# Mutating an antibody against the ASCC3 SEC63 domain

The target is the SEC63 domain of zebrafish activating signal cointegrator 1 complex subunit 3 (ASCC3).

Target sequence: PLTYGRISSYYYLKHQTIRMFKERLKPELPVHELLAILSLPCSDYGTDTKTVLDNAIRICQAMLDVVANEGWLVSALSLCNLVQMIIQARWLHDSSLLTLPHIQKQEL

Starting antibody Fv, numbered sequentially along each chain: VH: QVQLVQSGAEVKKPGASVKVSCKASGYTYSVYLIHWVRQAPGQGLEWMGYIRLSVGYTKYNEKFRGKATMTSDTSASTAYMELSSLRSDDTAVYYCARDPGYGLDFQYWGQGTTVTVSS VL: DIVMTQSPSTLSASVGDRVTITCKASQDIDDDLAWYQQKPGKAPKLLISDVDDLQSGVPSRFSGSGSGTEFTLTISSLQPDDFATYFCQQHYDSPWTFGQGTKLEIK

Predicted starting complex, target first:
């Protein structure tokens, strides 16, 4: 298992952030609670969707390493699914930028 | 704005129990921790533990395990702390406090609930 | 348990003075140190988080410094409103302990 200092360094997060994750993450959390915890360090990123999604992936992976280090399998599986959904959202965002004029027509 | 409003002062006899409430308002929920801190007359502050309102997870200072029981009513946005088998040295002001979310410092405090245990 | 030791326990000072309160941890607590102000009959008020992060609405005459095991709270020019009891608190490891307090009194 990764140490919390190595998680902090690997994901470029403050030690305080990792300690906050340690205290707020629990063995069994529903996805909306995990999203709420994820949003705490994400609040400083602007409105650029790609930048927010890229940072959310990194932060979510840090959360996954924290729960894996604690042995919380249910929360770990939920975070794995969340990482996959965020990656899919990023792919959809990149694809939708290429089809912007098409989307405008459908709205009319 | 975040606001923590605690229940009123209590006077109890030794052996009784007391339940203090802390109602949180001014925020949506759910990641925040509601901490309980006691302060005996003329003394410093002691962290007793916390509860996470949304899911009811608790952490206790082992000194108070068995003395304090923390519970919550999520629909009422209220945390409770019950003190059992009261003794005269349980006389103190009991505060609830909340972190700011991103940090673990106690940014918001209730007004305190004075519990007096006397024969 | 991480023991937080404040010094001095009581400090007498006059308006305009520069005062320094010290907090020593029994082990390295990184930057996980907060300072609180408490006036009689009132709840504590968070002044500084993470050693040196001044809270919104706290006058700039308050400052914090230190790292590891030794931390200081400094008031550069004492005002009448600053006479209170001050506590440090660590949030590095549970249980999250407070210092015993420093009472700042008017001379």
């Amino acid at each position: 298992p990764l140490t919390y200092g190595r998680i902090s360094s690997y994901y470029y997060l403050k030690h305080q952030t990792i300690r906050m994750f340690k205290e707020r993450l629990k063995p069994e959390l529903p996805v909306h609670e995990l999203l709420a915890i994820l949003s705490l360090p994400c609040s400083d990123y602007g409105t650029d969707t790609k930048t927010v999604l890229d940072n959310a992936i990194r932060i979510c992976q840090a959360m996954l390493d924290v729960v894996a280090n604690e042995g919380w399998l249910v929360s770990a599986l939920s975070l794995c699914n969340l990482v996959q959904m965020i990656i899919q959202a990023r792919w959809l965002h990149d694809s939708s930028l290429l089809t912007l004029p098409h989307i405008q027509k459908q709205e009319l | 704005q975040v606001q923590l409003v605690q229940s009123g002062a209590e006077v109890k006899k030794p052996g009784a129990s007391v339940k203090v409430s802390c109602k949180a308002s001014g925020y949506t929920y759910s990641v925040y921790l509601i901490h309980w801190v006691r302060q005996a007359p003329g003394q410093g502050l002691e962290w007793m533990g916390y509860i996470r309102l949304s899911v009811g997870y608790t952490k206790y200072n082992e000194k108070f395990r068995g003395k304090a029981t923390m519970t919550s009513d999520t629909s009422a946005s209220t945390a409770y702390m019950e003190l059992s088998s009261l003794r005269s040295d349980d006389t103190a002001v009991y505060y609830c406090a909340r972190d700011p979310g991103y940090g673990l410092d106690f940014q918001y405090w209730g007004q305190g609930t004075t519990v007096t245990v006397s024969s | 348990d991480i023991v937080m030791t404040q010094s001095p326990s009581t400090l007498s000072a006059s308006v305009g003075d520069r005062v320094t309160i010290t907090c020593k941890a029994s082990q390295d607590i990184d930057d996980d140190l907060a300072w609180y102000q408490q006036k009689p009959g009132k709840a504590p008020k968070l002044l500084i988080s993470d050693v040196d992060d001044l809270q919104s609405g706290v006058p700039s005459r308050f400052s914090g410094s230190g790292s590891g095991t030794e931390f200081t709270l400094t008031i550069s020019s004492l005002q009448p409103d600053d006479f209170a009891t001050y506590f440090c608190q660590q949030h590095y490891d549970s249980p999250w302990t407070f210092g015993q307090g420093t009472k700042l009194e008017i001379k």

All structures and outcomes here are computed predictions, unconfirmed by experiment.

## Tyrosine in place of light-chain His91

Can tyrosine improve on a histidine that only grazes target Arg19?

Computed binding goes down, and the variant has no reliable modelled placement. The larger ring may not fit.

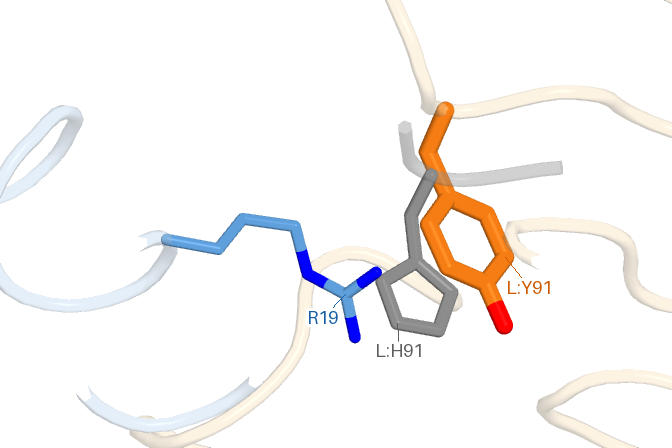
Tyrosine (orange) in place of light-chain His91 (gray), with target Arg19 (blue). These views use one predicted model apiece and draw its polar contacts as dashes; a bond that most other predictions lack is treated as absent in the text.

## Leucines in place of heavy-chain Tyr102 and Gln107

Tyr102 hydrogen-bonds to target Thr17 and rests against Leu40 and Pro41, while Gln107 makes no lasting contact. What do two leucines do?

Computed binding is about level, so neither is kept. Leu102 meets target Thr17 and Pro41, and new contacts between heavy-chain Tyr29 and target Ala36 may offset the lost hydrogen bond.

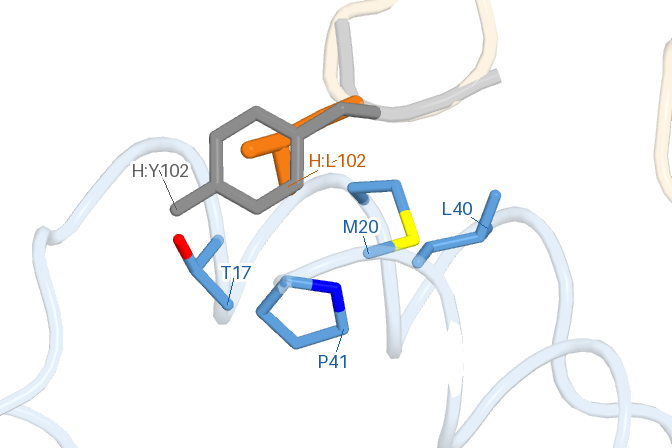
Leucine in place of heavy-chain Tyr102, with target Thr17, Met20, Leu40 and Pro41.

## Tyrosine in place of light-chain Asp32

Is this aspartate's salt bridge to target Arg19 worth trading for a ring?

The calculation has no clear preference, and aspartate stays. Tyrosine lies against target His15 and Arg19 and hydrogen-bonds to Tyr4 and His15, apparently an even exchange.

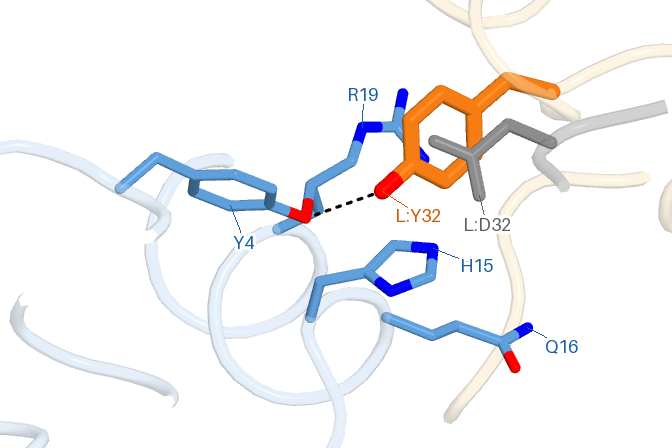
Tyrosine in place of light-chain Asp32, with target Tyr4, His15 and Arg19.

## Lysine in place of heavy-chain Val31

Val31 nestles against target Ala36, Ile37 and Leu40, its backbone hydrogen-bonding to Arg24. How does lysine fare?

The predicted effect is strongly negative, and no dependable binding position emerges. This nonpolar helical patch probably cannot accommodate a long, charged side chain.

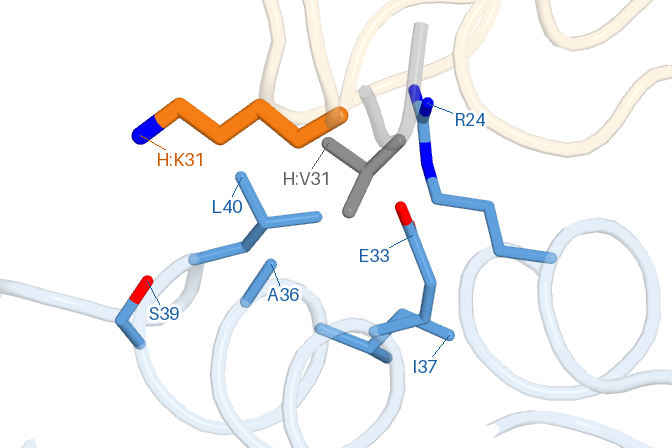
Lysine in place of heavy-chain Val31, with target Arg24, Ala36, Ile37 and Leu40.

## Asparagine in place of heavy-chain Arg52

Can asparagine replace an arginine that forms a salt bridge with target Glu33 and hydrogen-bonds to the backbone of target Arg24?

The variant is inferior by the score. The model cannot place it reliably, leaving no contacts to explain why.

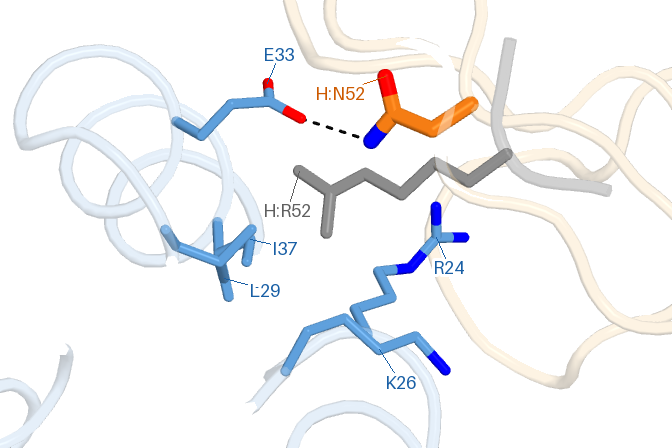
Asparagine in place of heavy-chain Arg52, with target Arg24 and Glu33.

## Serine in place of heavy-chain Pro100, tyrosine in place of light-chain Trp96

Pro100 has no stable target contact, and Trp96 leans on target Glu23. What happens when both change?

Computed binding goes up, and both mutations enter the working design. Tyr96 hydrogen-bonds to Glu23, whose carboxylate plausibly prefers a hydroxyl to plain ring contact. Ser100 has no steady partner but might relax its loop, so neither mutation can claim the credit alone.

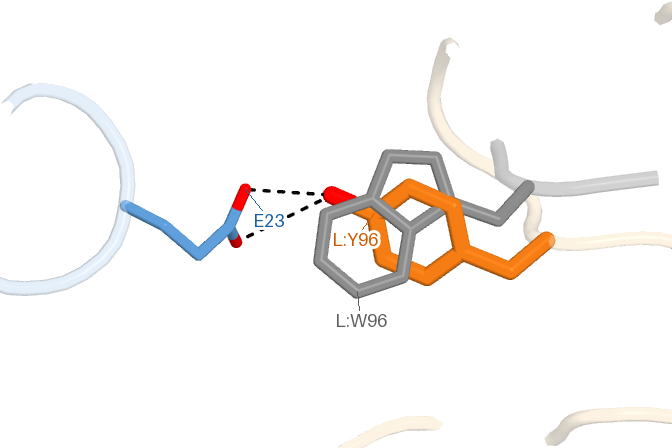
Tyrosine in place of light-chain Trp96, with target Glu23.

## Isoleucine in place of heavy-chain Val55, leucine in place of heavy-chain Tyr102

Val55 touches target Leu29 and Glu33. Tyr102 now spans target Gln16, Thr17, Met20, Leu40 and Pro41, hydrogen-bonding to Thr17. Do these aliphatic replacements suit them?

The calculation disfavors the pair. Ile55 only skims the target, and Leu102 retains just Leu40 and Pro41. Poorer packing at either position could be responsible.

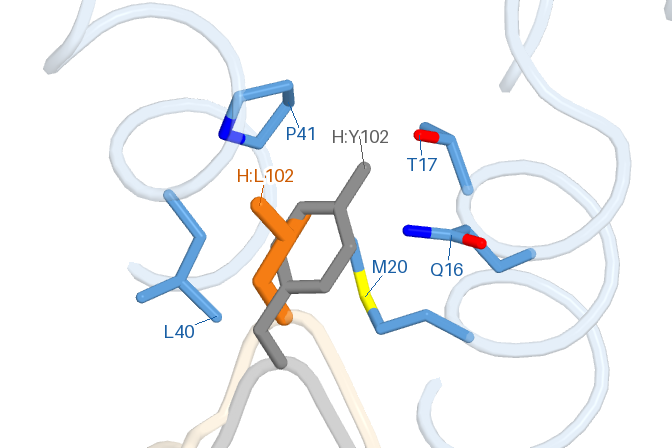
Leucine in place of heavy-chain Tyr102, with target Gln16, Thr17, Met20, Leu40 and Pro41.

## Phenylalanine in place of heavy-chain Tyr29, threonine in place of heavy-chain Gly103

Tyr29 hydrogen-bonds to target Ser39 and the Ala36 backbone, while Gly103's backbone bonds to target Arg24. Does replacing them matter?

The predicted effect is roughly neutral, and neither mutation is retained. Phe29 loses steady contact, suggesting those bonds are dispensable here, while Thr103 preserves the backbone bond.

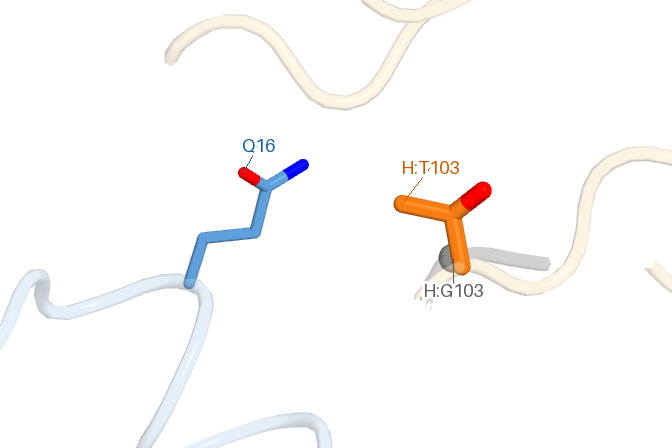
Threonine in place of heavy-chain Gly103, with target Gln16.

## Serine in place of heavy-chain Val55

What if the valine resting on target Leu29 and Glu33 becomes small and polar?

Computed binding hardly moves, and valine stays. Serine merely brushes Glu33, so packing here probably contributes little.

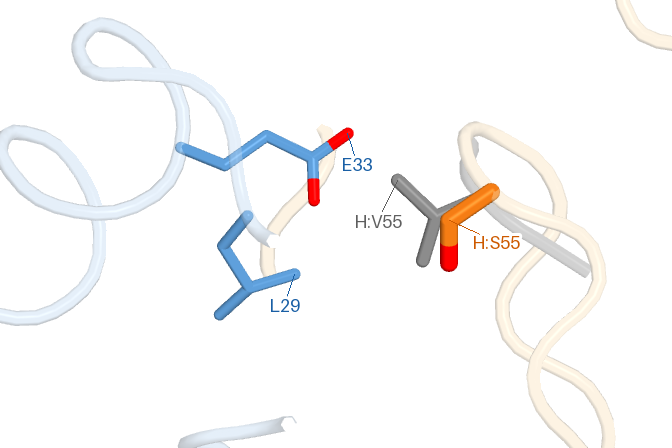
Serine in place of heavy-chain Val55, with target Leu29 and Glu33.

## Leucine in place of heavy-chain Tyr102

With no accompanying mutation, can leucine stand in for the ring reaching from target Gln16, Thr17 and Met20 to Leu40 and Pro41?

By the model, this variant is less likely to bind. Leucine holds only Leu40 and loses the Thr17 hydrogen bond. Tyrosine's breadth and hydroxyl seem useful in this working design, although the earlier double-leucine variant tolerates their loss.

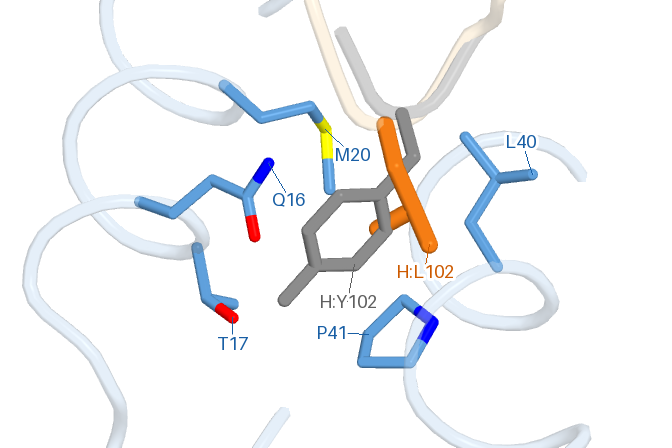
Leucine in place of heavy-chain Tyr102, with target Gln16, Thr17, Met20, Leu40 and Pro41.

## Valine in place of heavy-chain Arg52

Arg52 now touches target Ile37 besides bonding to Arg24 and Glu33. How does a short, nonpolar residue compare?

The two are comparable by the score, so arginine remains. Valine scarcely reaches target Lys26, suggesting the salt bridge is not essential. New contacts elsewhere, including light-chain Asp32 with target Gln16, may compensate.

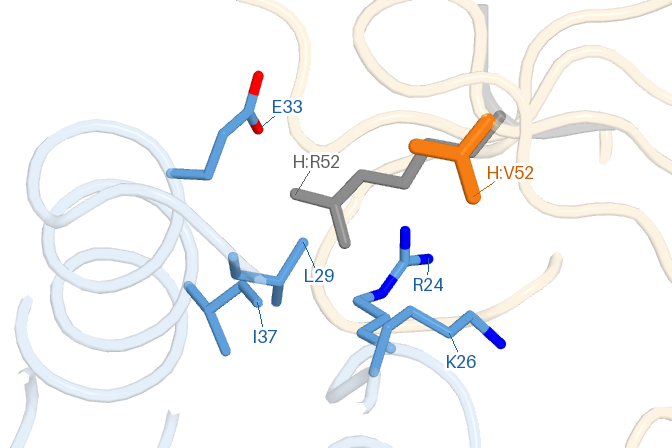
Valine in place of heavy-chain Arg52, with target Arg24, Lys26, Glu33 and Ile37.

## Tyrosine in place of heavy-chain Leu33, threonine in place of heavy-chain Tyr102

Leu33 sits against target Arg24, and Tyr102 covers the patch around target Thr17 and Leu40. What comes of adding one ring and removing another?

Computed binding is essentially unchanged, and the pair is set aside. Tyr33 touches target Glu23 and Arg24 and hydrogen-bonds to Glu23, while Thr102 keeps only Leu40. Gain and loss may cancel.

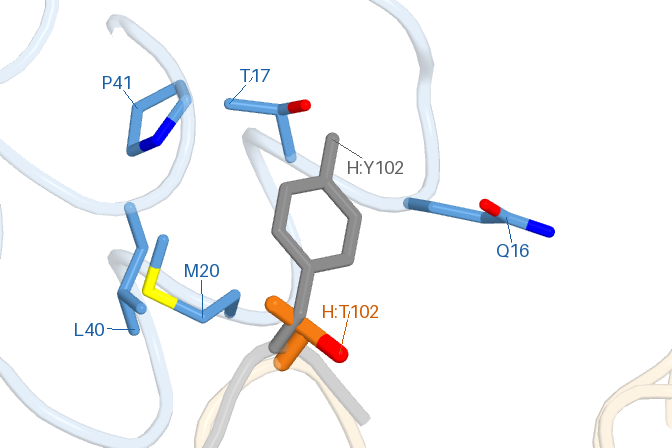
Threonine in place of heavy-chain Tyr102, with target Thr17, Met20 and Leu40.

## Tyrosine in place of light-chain Asp32, revisited

Does giving up this salt bridge to target Arg19 play out differently in the current working design?

Again the predicted effect is about neutral, and aspartate stays. The ring's contact with target His15 and Arg19 perhaps substitutes for the charge pairing.

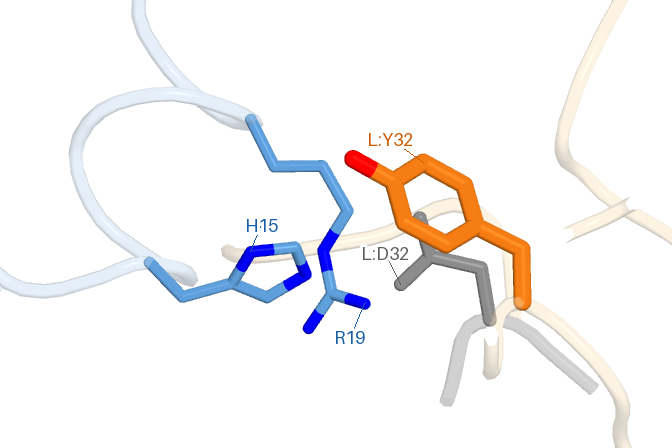
Tyrosine in place of light-chain Asp32, with target His15 and Arg19.

## Glutamine in place of heavy-chain Arg52, serine in place of heavy-chain Tyr57

Arg52 engages target Arg24, Glu33 and Ile37. Tyr57 lines the target loop at Lys26, Pro27 and Leu29, hydrogen-bonding to the Glu28 backbone. Will smaller polar residues serve?

The predicted effect is negative. Gln52 makes only glancing contacts, and Ser57 keeps just Lys26. Uncovering the loop may be the cost, though the mutations' effects cannot be separated.

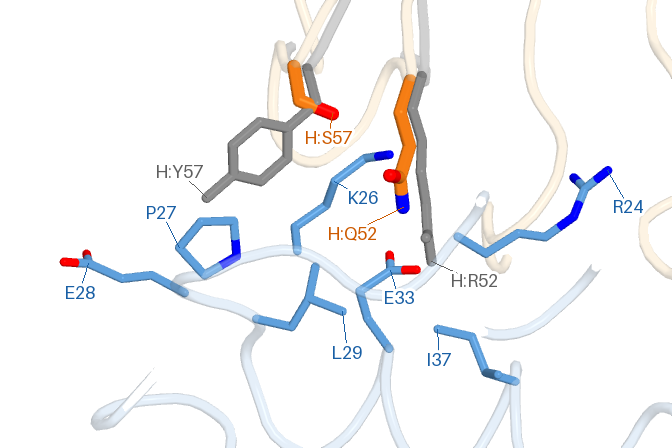
Glutamine and serine in place of heavy-chain Arg52 and Tyr57, with target Lys26, Pro27, Leu29 and Glu33.

## Tyrosine in place of heavy-chain Arg52

How does an aromatic residue do where arginine meets target Arg24, Glu33 and Ile37?

The calculation favors it, and it joins the working design. Tyr52 lies against target Lys26, Leu29 and Glu33 and hydrogen-bonds to Glu33. It likely benefits from combining loop coverage with a polar bond, which neither valine nor glutamine achieves.

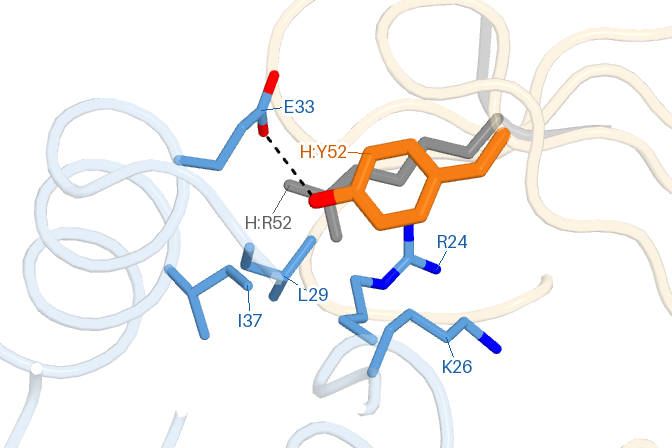
Tyrosine in place of heavy-chain Arg52, with target Lys26, Leu29 and Glu33.

## Methionine in place of heavy-chain Leu33

What does an unbranched side chain offer where leucine abuts target Arg24?

The variant is superior by the score, and the mutation is kept. Methionine touches the same arginine, so the contacts offer no clear explanation. Its flexibility may allow a closer fit.

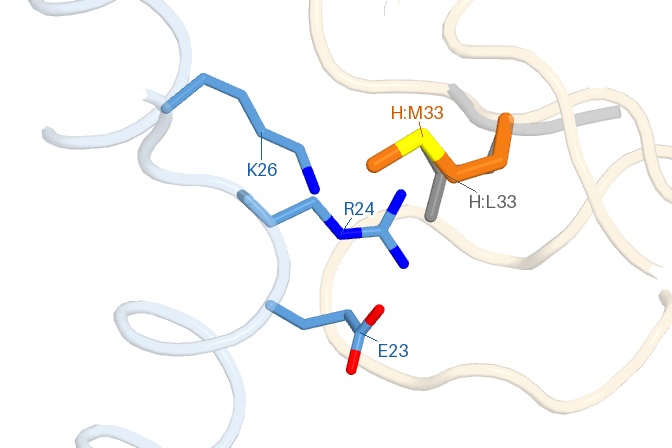
Methionine in place of heavy-chain Leu33, with target Glu23, Arg24 and Lys26.

## The final design and what the target wants

The best design carries heavy-chain Met33, Tyr52 and Ser100 and light-chain Tyr96. Its computed binding is far above the starting design's, with moderate confidence in the modelled interface.

Final sequence: VH: QVQLVQSGAEVKKPGASVKVSCKASGYTYSVYMIHWVRQAPGQGLEWMGYIYLSVGYTKYNEKFRGKATMTSDTSASTAYMELSSLRSDDTAVYYCARDSGYGLDFQYWGQGTTVTVSS VL: DIVMTQSPSTLSASVGDRVTITCKASQDIDDDLAWYQQKPGKAPKLLISDVDDLQSGVPSRFSGSGSGTEFTLTISSLQPDDFATYFCQQHYDSPYTFGQGTKLEIK

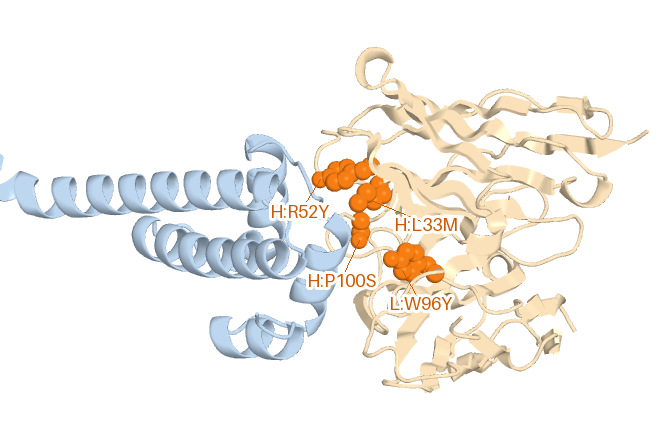
The final complex, with the target pale blue, the binder pale orange and the mutated side chains as orange spheres.

The predictions favor a binder that surrounds the target's charged residues with polar partners and close packing. Target Arg24 meets heavy-chain Asp99, Met33 and the backbones of Val31, Gly101 and Gly103. Target Glu23 pairs with heavy-chain Lys59 and the hydroxyls of heavy-chain Tyr50 and light-chain Tyr96. Target Arg19 pairs with light-chain Asp30 and Asp32, though tyrosine can replace the latter.

On the heavy chain, they favor small, nonpolar valine at 31, flexible methionine at 33, and tyrosines at 52, 102 and probably 57 that both cover surface and hydrogen-bond. Position 55 tolerates serine. They disfavor lysine at heavy-chain 31, asparagine at 52, leucine alone at 102, and tyrosine at light-chain 91.